The target is an AraC-like protein from Burkholderiaceae.

Target sequence: MDIESFKADLTNTGYQEVLEKTYAPNQFIETHKHPFRARAVITAGEMTISWGAVSREYRVGDIFEIEAGDEHSEQYGPTGATYLVGRKFPA

Starting binder sequence: NRQLRPIADIIAFVQDAKGEAEVEAEAEIDGETVWIILQKKGNIYTVELVFRVGSRWGSVTVEAKVSGMTALQAVEEAVKEMRKLQ

Backbone model:
Amino acid sequence: MDIESFKADLTNTGYQEVLEKTYAPNQFIETHKHPFRARAVITAGEMTISWGAVSREYRVGDIFEIEAGDEHSEQYGPTGATYLVGRKFPA
Amino acid sequence: NRQLRPIADIIAFVQDAKGEAEVEAEAEIDGETVWIILQKKGNIYTVELVFRVGSRWGSVTVEAKVSGMTALQAVEEAVKEMRKLQ
């Protein structure tokens, strides 16, 4: 799926905010949660998301989804990562 | 059942980091639960707050130069903007 199609899908499925985020090599974001659902596509680099003991690696073209209220942490790879993310706020 | 962090701990973590840092957490501000991102990246602090305004969601984002403001001051500016929306 190309970037424009991904953006269109986000808008058409009720994601209210779309933004690009870039993280530094080896950056680690401690376990947290947020009040919005996130859906993102990796556009550069790689990262690993952990939900407790479960971890998944994401590379360019991979899509991750995080439900509102789910605790997770983020480990960015040796070249960092960039992703385009949609945020969907609950009613 | 929520995990709230004292705002002072969030500020200290990012202020004291030797390089780039980010904390995302729920914190209590003015008696309300607020989602906060505090980031130091390059020479910039970025503070994002997401909060309830009645039945809707509100958000603010403030950027400040690390050379011109402390992390505390950047958060204080974001809270001032949030109060204007409440």

All structures and effects on binding described here come from a prediction model, not from laboratory measurement.

## Step 1: E20D

E20D, in a binder loop, is superior to the starting design by the score. The glutamate brushes target A24 and Q27, while the shorter aspartate keeps only a light touch on A24. These marginal contacts do not explain the gain. The variant becomes the running best.

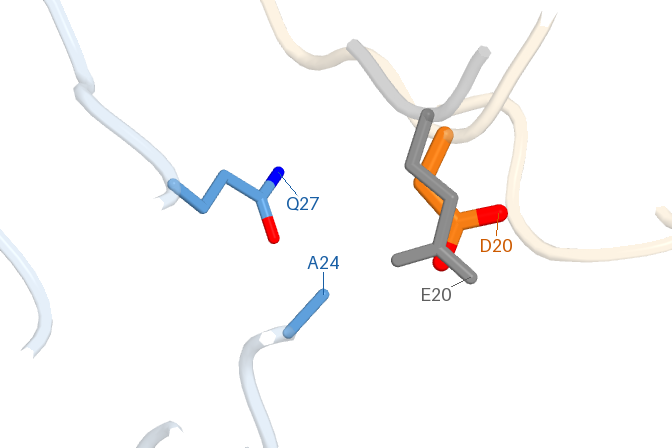
E20D beside target A24 and Q27, with the old side chain in gray, the new one in orange and target residues in blue. Each close-up shows one of several predicted models, with close polar atoms joined by dashes; the discussion ignores those that don't recur across predictions.

## Step 2: A21R

A21R, on the binder's first strand, scores level with the running best and is not kept. Like alanine, arginine only grazes target Q27, so its length and charge seem to go unused. Binder K41 gains a contact with target T22, to no evident benefit.

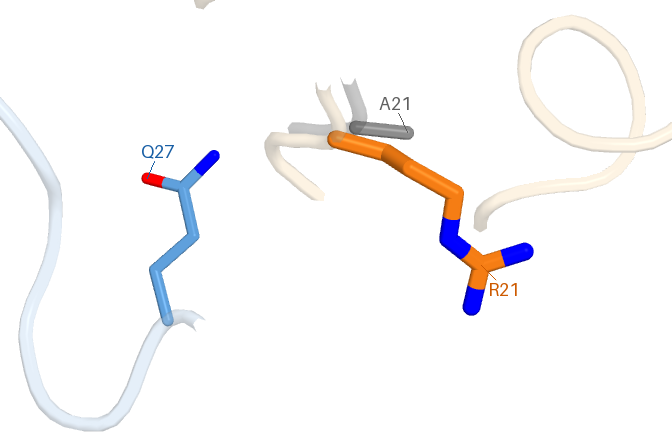
A21R next to target Q27.

## Step 3: W57I

By the score, W57I on the fourth strand is far inferior. The tryptophan lies against target P35, F89 and P90 and donates a hydrogen bond to the P90 backbone. With isoleucine, the binder cannot be placed reliably, so its new contacts are unknown. A small branched side chain is probably a poor substitute for a broad ring here.

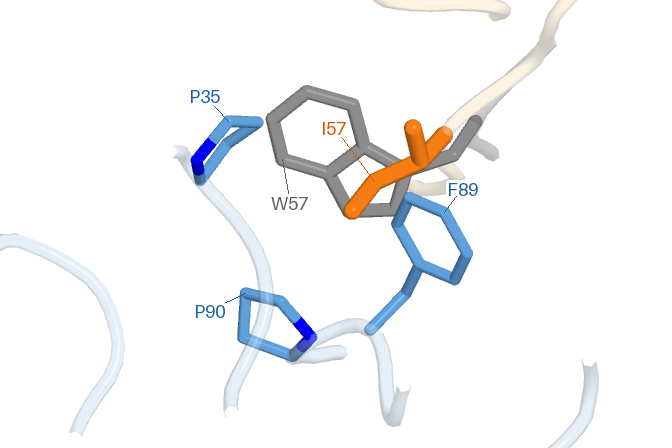
W57I laid onto the earlier design's pose, with target P35, F89 and P90.

## Step 4: W57Y

W57Y is inferior to the running best by the score. Tyrosine still meets target P35, F89 and P90, as expected of an aromatic ring beside prolines, but the hydrogen bond to the P90 backbone disappears. That loss, or the smaller ring, may account for the drop. The binder keeps W57.

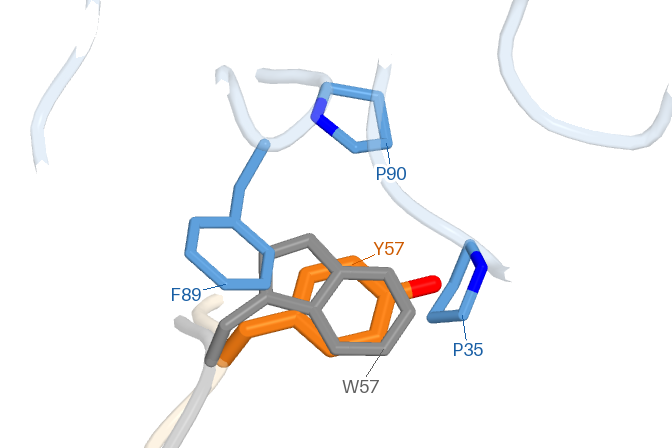
W57Y among target P35, F89 and P90.

## Step 5: E24N

On the first strand, E24N proves superior by the score and is carried forward. The glutamate hydrogen-bonds to target H32 but sits near the like charge of target E74. Asparagine rests against H32 without that bond, and binder W35 also loses its contacts with target H34, F36 and the K33 backbone. Relief of the charge repulsion plausibly outweighs these losses.

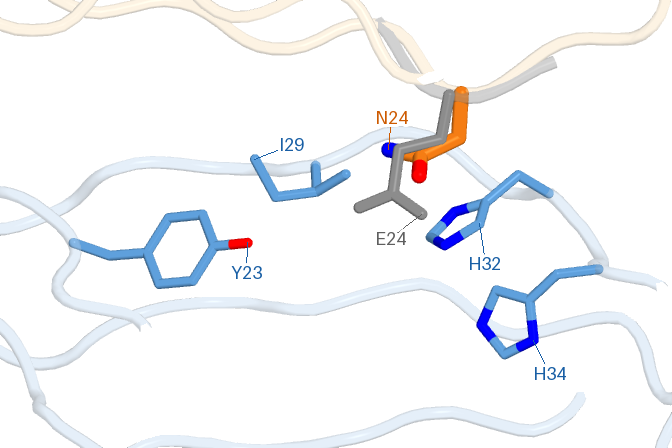
E24N with target Y23, I29, H32 and H34.

## Step 6: E22D

E22D, also on the first strand, scores as far inferior and is dropped. Aspartate preserves the hydrogen bond to target Y23 and the contacts with Y23 and I29, but binder Q3 comes away from target H32 and K33. Holding the same partners with a shorter side chain may force the binder to shift.

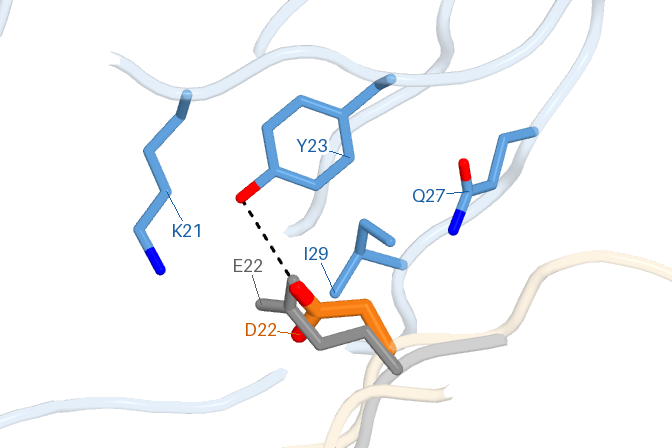
E22D near target K21, Y23, Q27 and I29.

## Step 7: I37V

The score is essentially unchanged by I37V on the second strand, so I37 stays. Isoleucine skims target F36 and R87, whereas valine makes no lasting contact. Binder W35 recovers the contacts it lost in step 5, while binder S59 loses a hydrogen bond to target E17. These changes may offset each other.

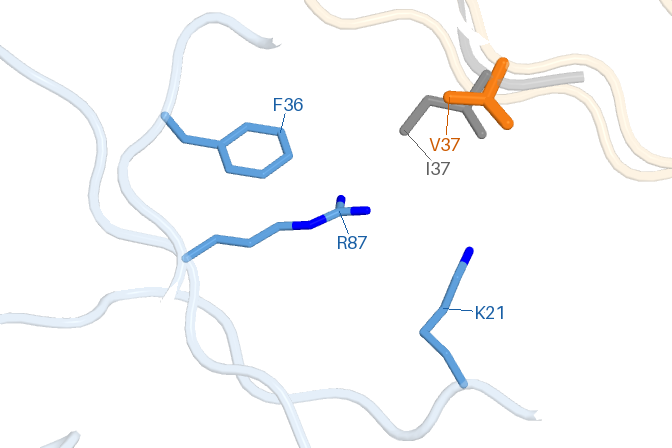
I37V with target K21, F36 and R87.

## Step 8: V50I

V50I, on the third strand, is far superior by the score and joins the running best. Valine touches target P35 and F89, while isoleucine lies against F36 and F89. Its extra carbon likely gives a snugger hydrophobic fit against the two rings. The gain comes even though binder Q3 parts from target H32 and K33, and binder S59 loses its hydrogen bond to target E17.

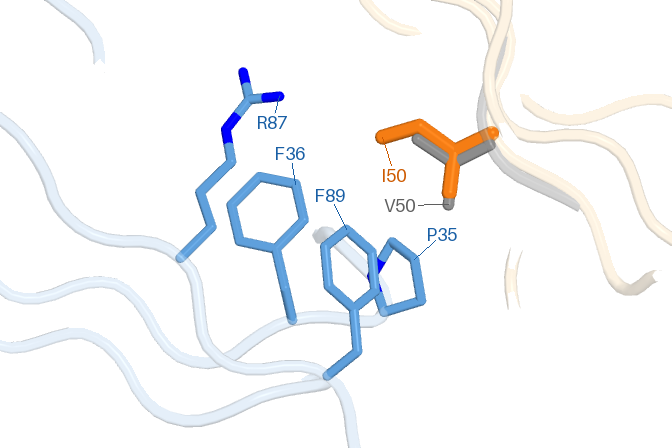
V50I among target P35, F36, R87 and F89.

## Step 9: W57L

W57L gives a far inferior design by the score and is set aside. Leucine reaches target P35, F89 and P90, and binder I50 adds a contact with P35, but the hydrogen bond to the P90 backbone is gone. Since tyrosine costs less than either aliphatic replacement, a flat aromatic face appears to matter as well as that bond.

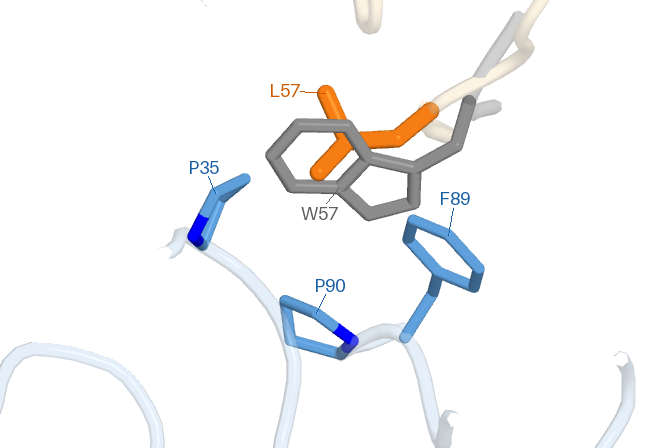
W57L against target P35, F89 and P90.

## Step 10: N24H

N24H is on a par with the running best by the score. Histidine leans on target H32 just as asparagine does, and its ring finds no further partner. The binder retains N24.

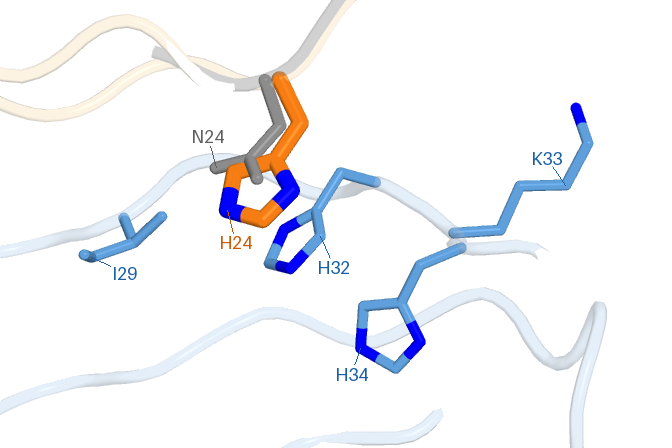
N24H beside target I29, H32, K33 and H34.

## Step 11: E22K

With E22K, the design is far inferior by the score. Lysine maintains the hydrogen bond to target Y23 and the contacts with Y23 and I29, but brings a positive charge close to target K21. Repulsion between the two lysines is a likely cause, and the edit is not kept.

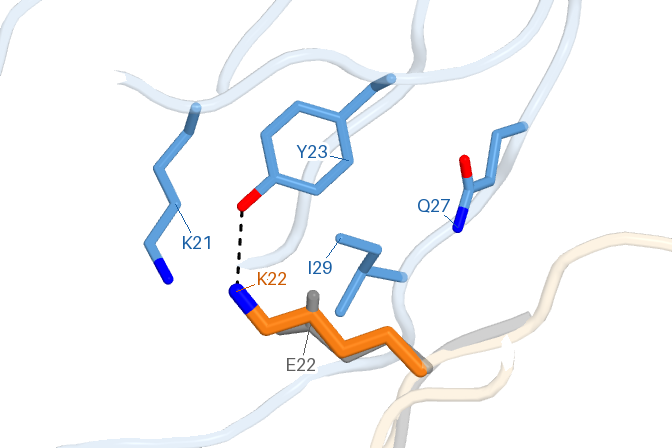
E22K near target K21, Y23, Q27 and I29.

## Step 12: E48F

E48F, on the third strand, comes out far inferior by the score and is discarded. The glutamate forms a salt bridge with target R87, although it also lies near the acidic target E17. Phenylalanine finds no stable partner. Losing the bridge seems to cost more than is recovered by easing that repulsion or by a new salt bridge between binder E22 and target K21.

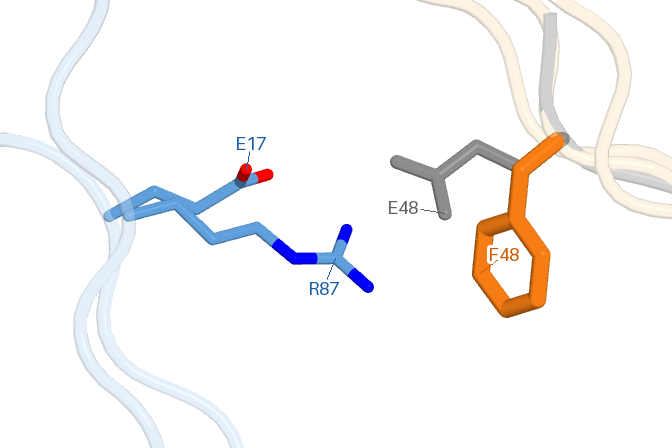
E48F with target E17 and R87.

## Step 13: E22R

By the score, E22R is far inferior, and E22 remains. The glutamate engages target Y23 and I29, but the arginine variant yields no trustworthy arrangement of the complex to compare. Repulsion from target K21 is a reasonable guess, by analogy with lysine.

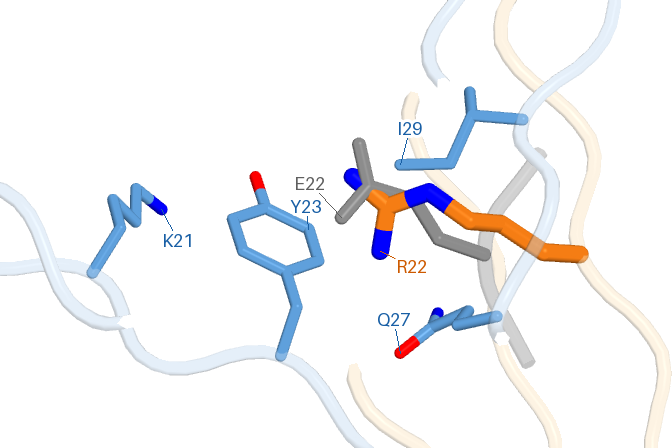
E22R with target K21, Y23, Q27 and I29.

## Step 14: N24F

N24F roughly ties with the running best by the score and is not adopted. Phenylalanine spreads across target I29, H32 and H34, where asparagine meets only H32. Meanwhile binder E22 gives up its contact with target I29 and gains a salt bridge to target K21. The wider coverage brings no net predicted benefit.

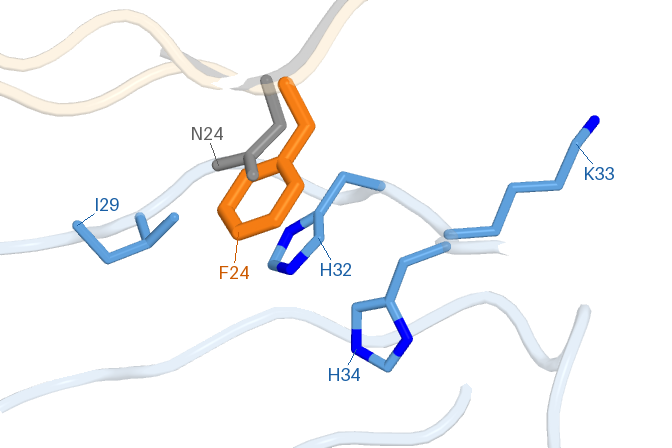
N24F beside target I29, H32, K33 and H34.

## Step 15: N24Q

N24Q leaves the score about where it is, so N24 stays. Glutamine keeps the contact with target H32 and restores the hydrogen bond that glutamate made, without the charge. This suggests that the bond is worth little and that the gain in step 5 comes from removing the acid.

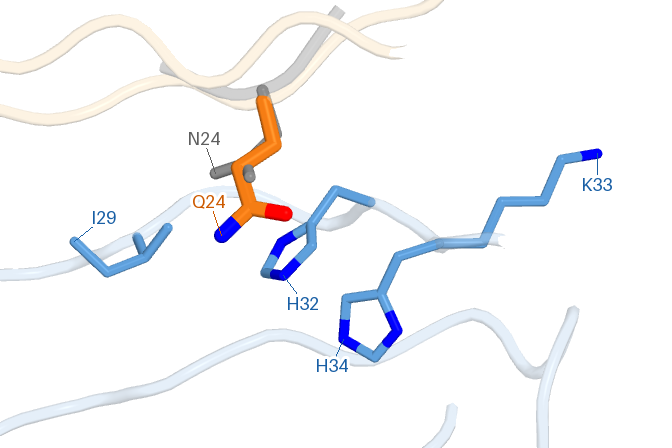
N24Q near target I29, H32, K33 and H34.

## Step 16: I50W

I50W is far inferior by the score and is not carried forward. Tryptophan retains the contacts with target F36 and F89 and extends to target E17. However, binder E26 loses its salt bridge to target K33, and binder W57 no longer lies against target P90. The bulky ring probably overfills the space and displaces other parts of the interface.

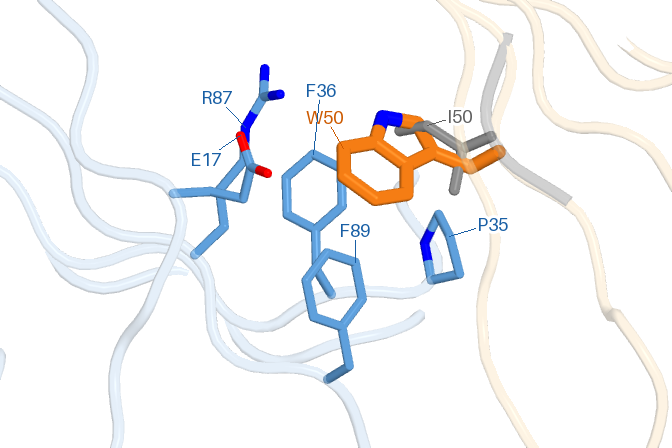
I50W among target E17, P35, F36, R87 and F89.

## The overall best

The best design carries E20D+E24N+V50I. It is far superior to the start by the score, and its interface is predicted with confidence.

Final binder sequence: NRQLRPIADIIAFVQDAKGDAEVNAEAEIDGETVWIILQKKGNIYTVELIFRVGSRWGSVTVEAKVSGMTALQAVEEAVKEMRKLQ

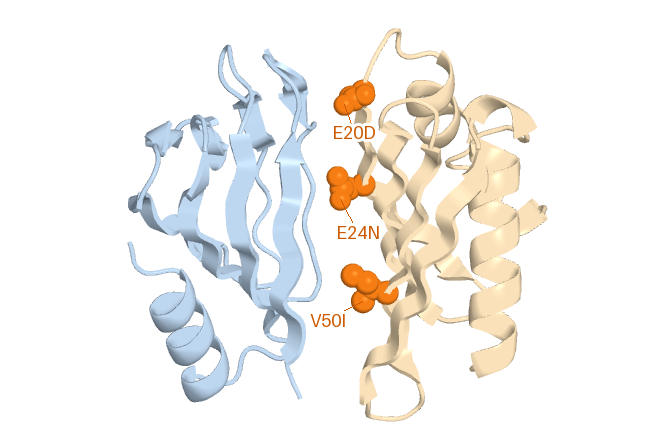
The whole final complex, with the target in pale blue, the binder in pale orange and the side chains that differ from the start as orange spheres.

## What this target wants

The predictions favor a closely fitted hydrophobic patch against target P35, F36, F89 and P90. At binder position 57 they prefer tryptophan, which offers a broad ring and a hydrogen bond to the P90 backbone. Tyrosine is inferior there, and leucine and isoleucine far more so. At binder position 50 they prefer isoleucine, with valine apparently too small and tryptophan too large.

Two binder glutamates also appear to carry predicted binding. E22 meets target Y23 and I29 near K21, and tolerates neither shortening nor a positive charge. E48 pairs with target R87, and replacing it with phenylalanine is very costly. Binder E26, W35 and K41 contact target K33, P35 and the T22 backbone respectively, but no edit tests their importance.

Binder position 24, beside target H32, is more permissive: asparagine, glutamine, histidine and phenylalanine fare alike, and the residue to avoid is glutamate, probably because of target E74. Aspartate is favored over glutamate at binder position 20 for no clear structural reason, while the edits tried at binder positions 21 and 37 make little difference.